User: How can a binder cover exposed hydrophobic side chains while also satisfying the charges and backbone groups around them? That is the problem at this site on a DUF3368 domain-containing protein from Cyanophyceae.

Target: MPEVVADTSVMQYLFQTNHLFLLPNLYGTVALPNAVRNELETGQTLGIPLPNPNDFEWIQLVCVGEQILVPQIPGLGPGEREVLSLAVNRPDSLALLDDGLARQYAKRLEIGVTGTLGVLLKAKQSGLIAEVGPVLEALNQFGFRASEETRLSVLRLAAEA

Starting minibinder: MSARERRMERVERRVERDPGVYTRRETRRILGLLELRAEYLEAQGGQHAAMVRRLRRFIRAFERAQEGVKPRPESETYLPF

Predicted starting complex, target first:
């Protein structure tokens, strides 16, 4: 089983749609770098409904340290940079990333990658949820944007369209 | 000499001793990180030009050493989406 490292976006949207429970059921332990924890804490301070990582025993908080392997890159947030840096240093890892640029760098570095929609699809295929469609609608209401093409692809792969 | 420069020198020496020490995936990750570092230093300006040239020379040498090594089987690690 790969070591799973999650970015803020995936944590946020699964939490807001009441599907955070999917992560331990699919992956067991999930690592969060300090920058992701800080982003979650900052968002909570601003009143955004976000998980407190300390409330979940399946979350492993990981300090990336001073020698971050992935350099600063324009358009790449600190959480994403630390997710990539942890994942690249692990022989068998899966990065949970939604941002297109972050996903492009994961592919350049030979890091396995999926996102919020991929977690939902895996969850249905594993029998953890009955339908992806209603969760996609809830995601949209919380501001998760996916192209119509992407939405239809997910529904077709889930056998819901 | 920075800790990052010392790490790079250790990788260089290890590859020189054993060109097959890394798998295909490890090799591509190392090359990718070195390329990102070179891009980053170039964006900082010309004060790093010597280091960028050194990195690019090492990248090319590393690629050449990989060509003489029997590749390990690749595995699919990407999930849909």
């Amino acid at each position: 089983m790969p070591e799973v490292v999650a970015d803020t976006s995936v944590m946020q949207y699964l939490f807001q749609t009441n599907h955070l429970f999917l992560l331990p059921n699919l992956y067991g332990t999930v690592a969060l770098p300090n920058a992701v924890r800080n982003e979650l804490e900052t968002g909570q301070t601003l009143g955004i409904p976000l998980p407190n990582p300390n409330d979940f025993e399946w979350i492993q908080l990981v300090c990336v340290g001073e020698q971050i392997l992935v350099p600063q890159i324009p358009g790449l947030g600190p959480g994403e940079r630390e997710v990539l840096s942890l994942a690249v240093n692990r022989p068998d890892s899966l990065a949970l990333l939604d941002d297109g640029l972050a996903r492009q760098y994961a592919k350049r570095l030979e890091i396995g990658v999926t996102g919020t929609l991929g977690v939902l699809l895996k969850a249905k295929q594993s029998g953890l949820i009955a339908e992806v469609g209603p969760v996609l609608e809830a995601l949209n209401q919380f501001g998760f944007r996916a192209s119509e093409e992407t939405r239809l692809s997910v529904l077709r792969l889930a056998a819901e369209a | 000499m920075s800790a990052r420069e010392r790490r790079m020198e250790r990788v260089e020496r290890r590859v020189e001793r054993d060109p097959g020490v890394y798998t295909r995936r490890e090799t591509r990750r190392i090359l990718g990180l070195l390329e990102l570092r070179a891009e980053y230093l170039e964006a900082q300006g010309g004060q790093h030009a010597a280091m960028v040239r050194r990195l690019r020379r090492f990248i090319r040498a590393f690629e050449r050493a990989q060509e003489g090594v029997k590749p390990r089987p690749e595995s699919e690690t990407y999930l849909p989406f």

Expert: Burying nonpolar surface is favorable, but polar groups that lose their water need new partners. All structures and outcomes here are computed rather than measured, with each effect drawn from a comparison of predicted interfaces. Each mutant is built on and compared with the baseline, the best design so far.

User: What do Arg7Tyr and Leu36Ile do together?

Expert: Predicted binding is improved, and this mutant becomes the baseline. In the binder's first helix, Arg7 only grazes target Leu69, whereas Tyr7 packs against it, as binder Arg4 now does too. In the second helix, Ile36 keeps leucine's contacts with target Pro71, Tyr105 and Leu109 and adds Arg108. Fuller packing probably helps, though neither mutation can be credited alone.

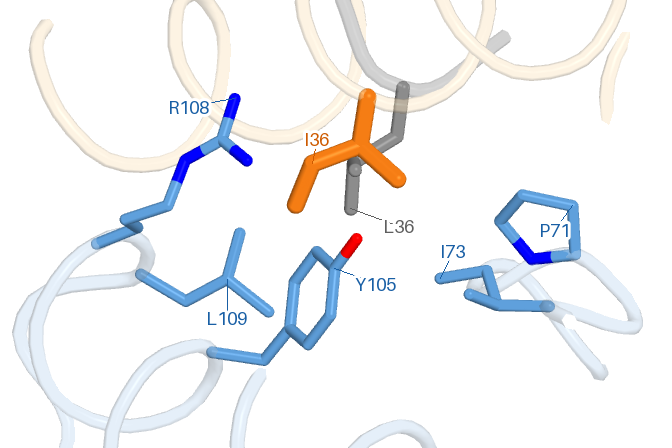
Leu36Ile is shown with the old side chain gray, the new one orange, and target residues including Pro71, Tyr105 and Leu109 blue. Here and below, any dashes link polar atoms that lie close in one sampled model; only those that persist from model to model count as bonds in the text.

User: What about Ser75Glu with Thr77Val?

Expert: Predicted binding is essentially unchanged, so the baseline stays. Both positions lie in the binder's tail loop and make no lasting target contact before or after, which may explain the indifference.

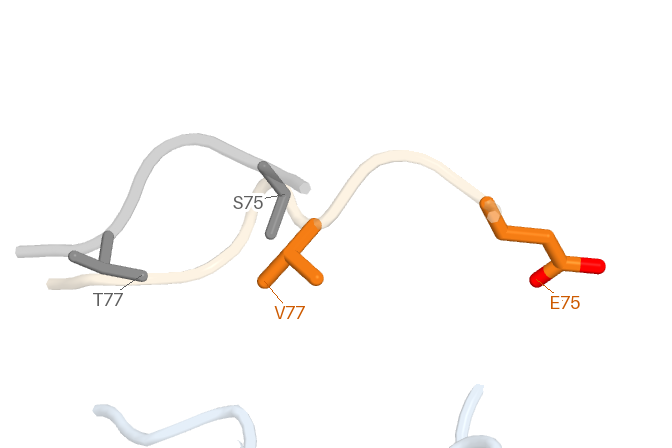
Ser75Glu and Thr77Val are shown with no target residue near enough to draw.

User: And Leu33Phe with Phe81Gln?

Expert: The modelled interaction gets much weaker. In the baseline, second-helix Leu33 nestles among target Leu69, Val88 and Leu109, while the tail's Phe81 rests on target Leu121, Val154 and Leu157. The mutant cannot be placed reliably. A ring may crowd position 33, and glutamine gives up nonpolar surface, but their effects cannot be separated.

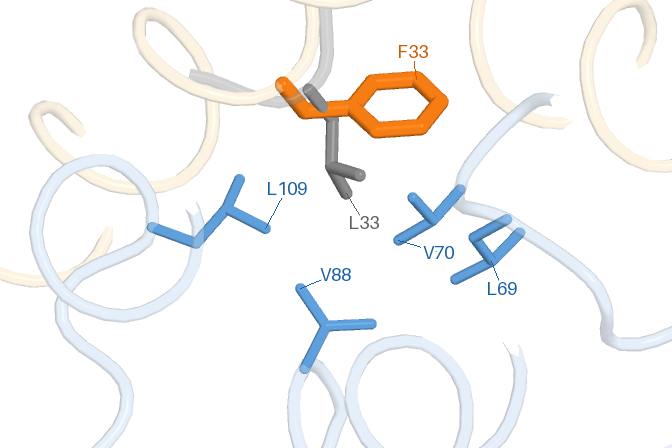
Leu33Phe is shown among target Leu69, Val70, Val88 and Leu109.

User: How do Glu39Asp and Pro80Asp fare?

Expert: The pair is predicted to be harmful. On the second helix, Asp39 retains glutamate's salt bridge to target Arg108, and in the tail Asp80 loses only proline's faint touch on target Arg103. These contacts do not explain the decline.

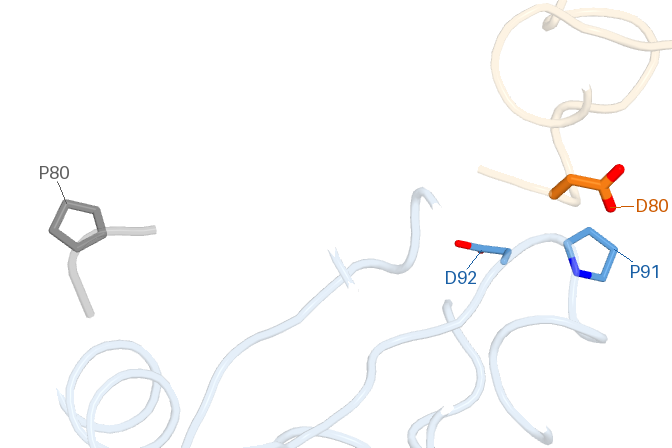
Pro80Asp appears with target Pro91 and Asp92.

User: What happens with Arg28Thr and Arg29Lys?

Expert: Predicted binding is sharply reduced. Both arginines sit on the second helix. Arg28 packs against target Glu110 and forms a salt bridge with it, while Arg29 hydrogen-bonds to the backbone of target Val88, Arg90, Leu109 and Glu110. The mutant's placement is uncertain. Threonine removes a charge, and lysine lacks arginine's broad array of hydrogen-bond donors, so either could be responsible.

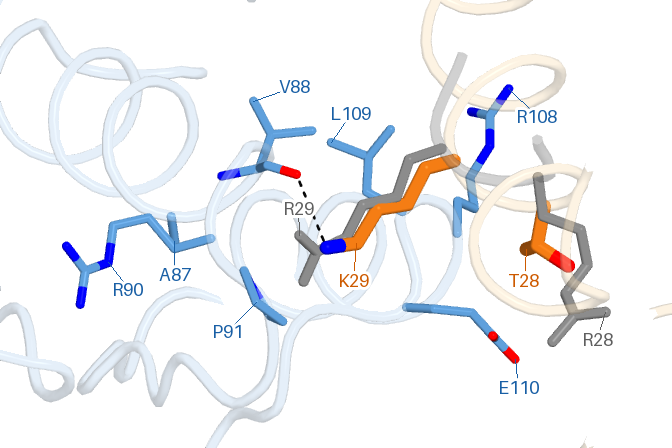
Arg28Thr and Arg29Lys are shown with target Val88, Arg90, Leu109 and Glu110.

User: What about Arg29Leu with Tyr78Asp?

Expert: This combination is predicted to be very harmful, and no dependable bound arrangement emerges. The tail's Tyr78 has no persistent target contact in the baseline. Suspicion therefore falls on binder Leu29, whose side chain cannot hydrogen-bond to the target backbone, though the added aspartate could also matter.

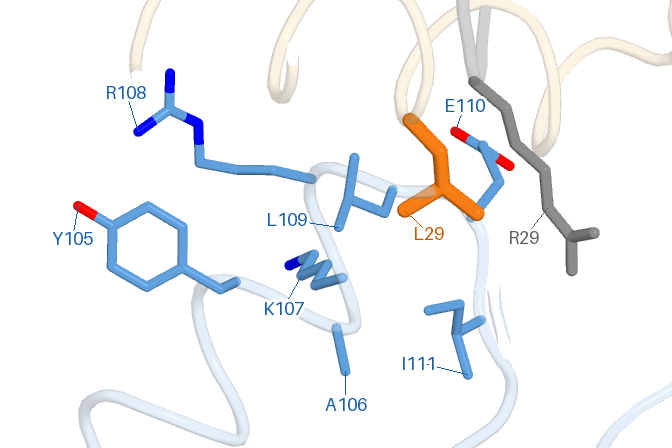
Arg29Leu is overlaid on the baseline pose near target Arg108, Leu109 and Glu110.

User: What does Thr77Trp do alone?

Expert: It is predicted to be harmless, without enough benefit to be kept. Unlike threonine, the large tail tryptophan reaches target Pro91, but the binder shifts and its Ile36 loses contact with target Arg108. The gain and loss may cancel.

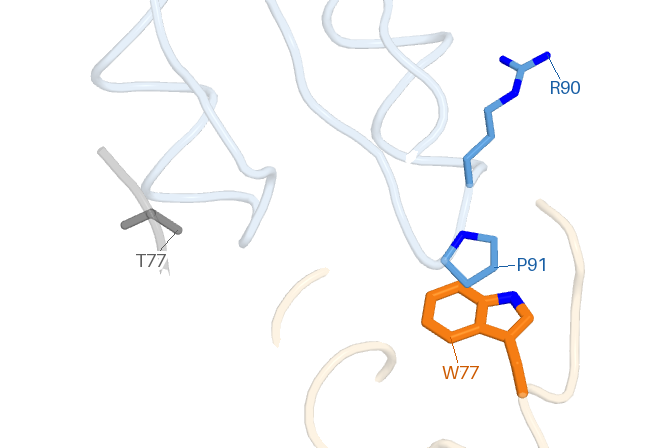
Thr77Trp is shown beside target Arg90 and Pro91.

User: And Arg6Lys with Arg29Leu?

Expert: Predicted binding is greatly reduced, with no trustworthy placement. First-helix Arg6 merely brushes target Glu66, and lysine preserves its charge. Arg29Leu has now fared badly alongside different mutations, which strengthens the inference that arginine's bonds to the target backbone matter.

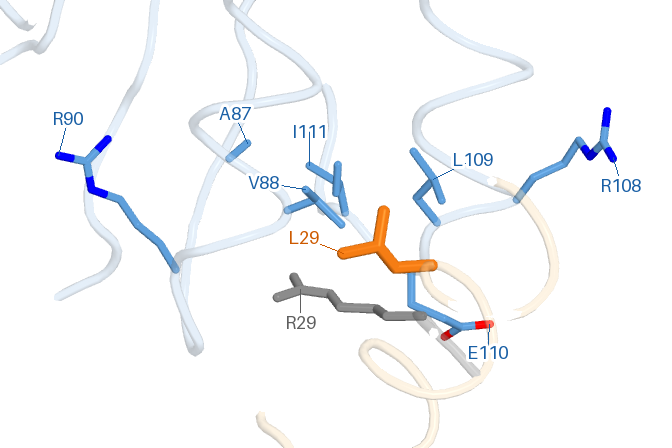
Arg29Leu is overlaid on the baseline pose near target Val88, Arg90, Leu109 and Glu110.

User: How about Tyr7Val with Leu33Val?

Expert: The modelled interaction gets weaker. Binder position 7 trades target Leu69 for Ile68. Position 33 keeps target Leu109 and picks up Ile68, but leaves Leu69 and Val88. The binder shifts, making new contacts elsewhere while losing others, including its Arg25 hydrogen bond to the backbone of target Glu110. The valines may be too short to cover the original patch.

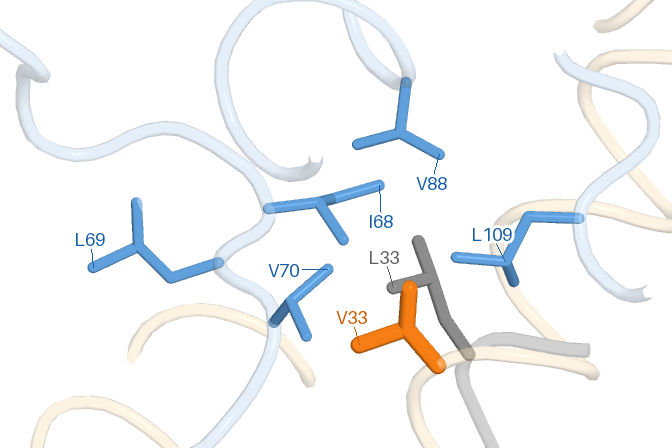
Leu33Val is shown with target Ile68, Leu69, Val88 and Leu109.

User: What follows from Ile36Lys and Pro80Thr?

Expert: Predicted binding is reduced by a wide margin, and the binder's position becomes unclear. Its Ile36 had covered target Pro71, Tyr105, Arg108 and Leu109, whereas its Pro80 hardly met the target. Lysine would bring a positive charge onto a largely nonpolar surface beside an arginine, a plausible cause that this pair does not isolate.

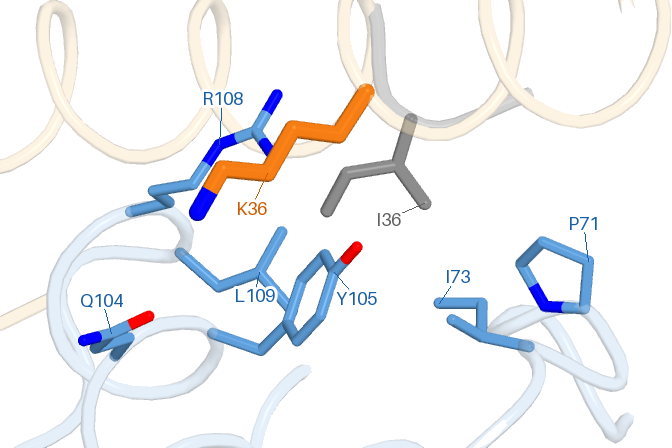
Ile36Lys is overlaid on the baseline pose near target Pro71, Tyr105, Arg108 and Leu109.

User: What does Tyr7Phe do?

Expert: The modelled interaction gets stronger, and Phe7 joins the baseline. The ring still lies against target Leu69, now without its hydroxyl. The binder shifts so that its Arg37 meets target Pro71, and its Tyr40 packs against target Ile73 and hydrogen-bonds to the backbone of Gln72. Binder Arg4 leaves target Leu69 and moves away from the like charge of target Arg81, while binder Arg25 loses its backbone hydrogen bond. The benefit may come from this resettling as much as from the ring itself.

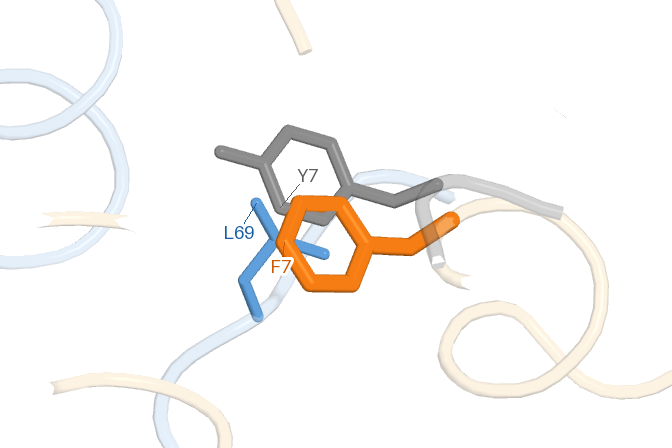
Tyr7Phe is shown beside target Leu69.

User: And Phe7His?

Expert: That mutation is predicted to be strongly harmful. Histidine still contacts target Leu69, but the binder moves. Its Arg4 engages target Ile68 and Leu69, while its Tyr40 loses target Gln72, Ile73 and Pro74. A smaller, more polar ring probably suits the leucine less well, with consequences across the interface.

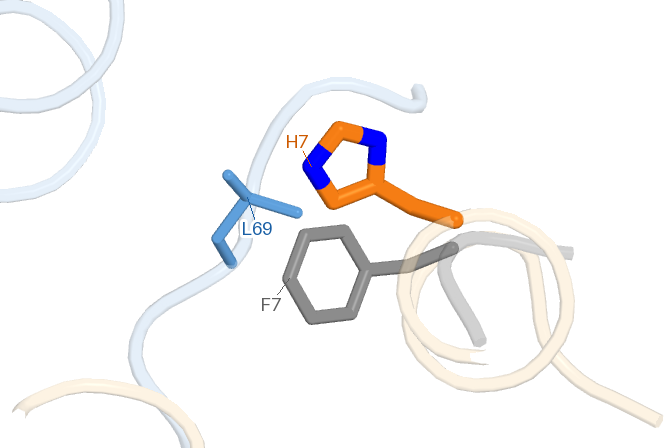
Phe7His is shown beside target Leu69.

User: What about Gly32Gln with Ile36Asn?

Expert: The modelled interaction becomes far weaker, leaving no reliable pose. Second-helix Gly32 lies just within reach of target Leu109, so glutamine may not fit there. Asparagine puts a polar amide where binder Ile36 covered target Pro71, Tyr105 and Leu109. Either change could disrupt the packing.

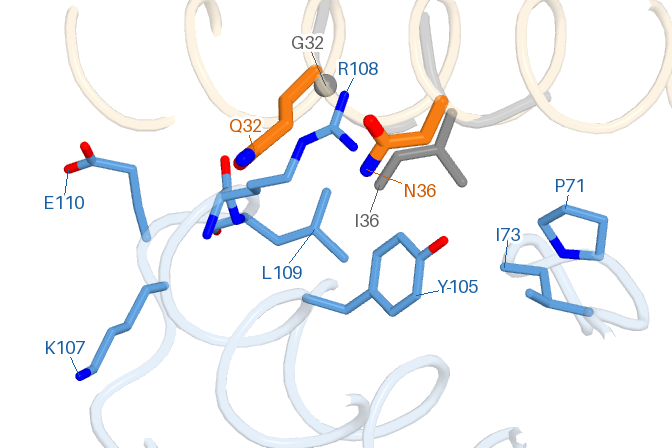
Gly32Gln and Ile36Asn are overlaid on the baseline pose near target Pro71, Tyr105 and Leu109.

User: How do Arg4Ile and Phe81Arg fare?

Expert: Together they are predicted to be helpful, and both enter the baseline. First-helix Arg4 has no stable target contact by this stage, and Ile4 only skims target Leu69. Binder Phe81, which had come to lie against target Leu69, Val88 and Asn89, gives way to an arginine with no lasting contact. The binder also loses its Arg6 salt bridge to target Glu66 and its Tyr40 hydrogen bond to target Gln72. The contacts do not account for the improvement.

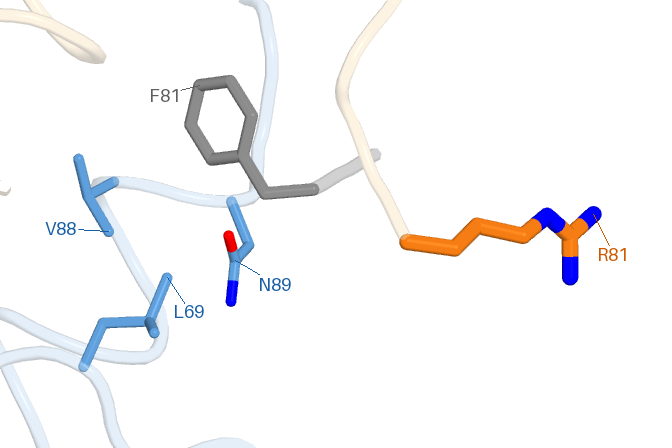
Phe81Arg is shown with target Leu69, Val88 and Asn89.

User: What does Arg37Glu do?

Expert: Predicted binding is about the same, so the baseline keeps Arg37. This second-helix arginine hydrogen-bonds to the backbone of target Leu69 and packs against Pro71, while glutamate only brushes both. Those contacts appear dispensable, so a hydrogen bond in a model need not be an important one.

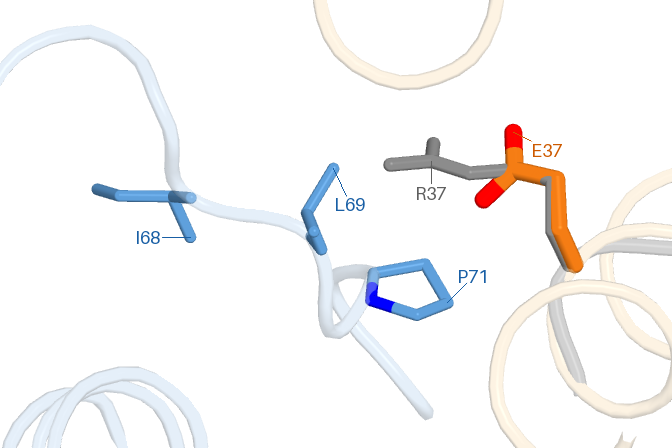
Arg37Glu is shown near target Ile68, Leu69 and Pro71.

User: And Arg29Tyr with Arg37Val?

Expert: Predicted binding is severely reduced, and the mutant has no well-defined placement. Since binder position 37 tolerates glutamate, Arg29Tyr is the likelier cause. Tyrosine's bulky ring and lone hydroxyl are unlikely to reproduce arginine's hydrogen bonds to the target backbone.

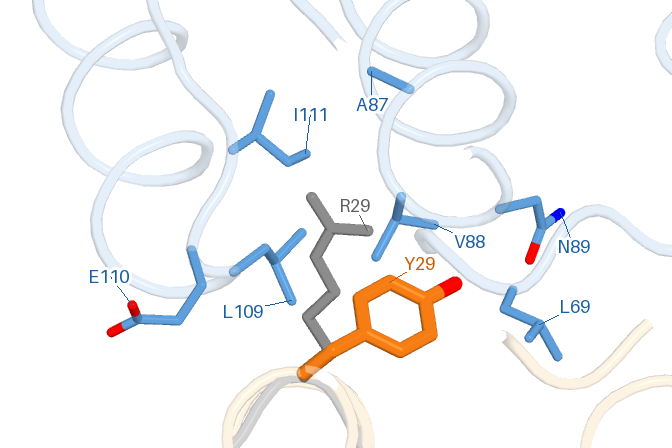
Arg29Tyr is overlaid on the baseline pose near target Val88, Leu109 and Glu110.

User: Which design ranks highest overall?

Expert: The one carrying Arg4Ile, Arg7Phe, Leu36Ile and Phe81Arg relative to the start, over which its predicted binding is greatly improved.

Its sequence: MSAIERFMERVERRVERDPGVYTRRETRRILGLLEIRAEYLEAQGGQHAAMVRRLRRFIRAFERAQEGVKPRPESETYLPR

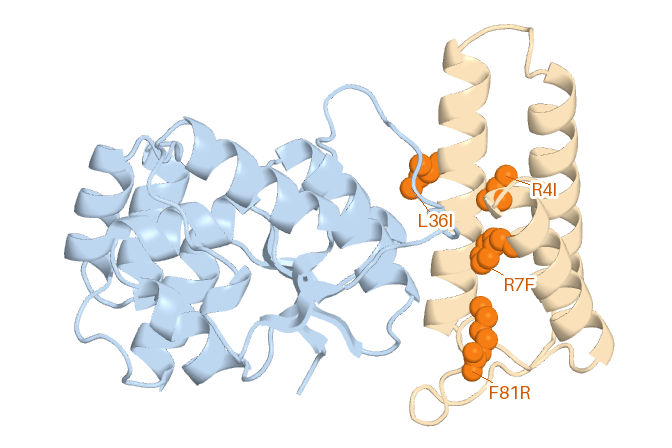
The whole complex is shown with the target pale blue, the binder pale orange, and side chains that differ from the start as orange spheres.

User: What does this target want from a binder?

Expert: The predictions favor a helix with a nonpolar center and polar edges. At the center, binder Leu33 covers target Leu69, Val88 and Leu109, and binder Ile36 covers target Pro71, Tyr105 and Leu109. Binder Tyr40 extends the packing to target Ile73, though it is never varied. From the neighboring helix, position 7 does best with a nonpolar ring on target Leu69, where phenylalanine outranks both tyrosine and histidine.

At the edges, the predictions favor arginine at binder position 29 to bond with the target backbone. Every mutant replacing it fares much worse, even with lysine, although each carries a second mutation. Binder Arg28 and Glu39 supply opposite charges to target Glu110 and Arg108, with their separate worth unresolved. The tail's contacts vary between models and offer little guidance.

With the same caution about paired mutations, the predictions favor keeping Arg29, avoiding side chains larger or smaller than leucine at position 33, and keeping charged or polar groups out of position 36.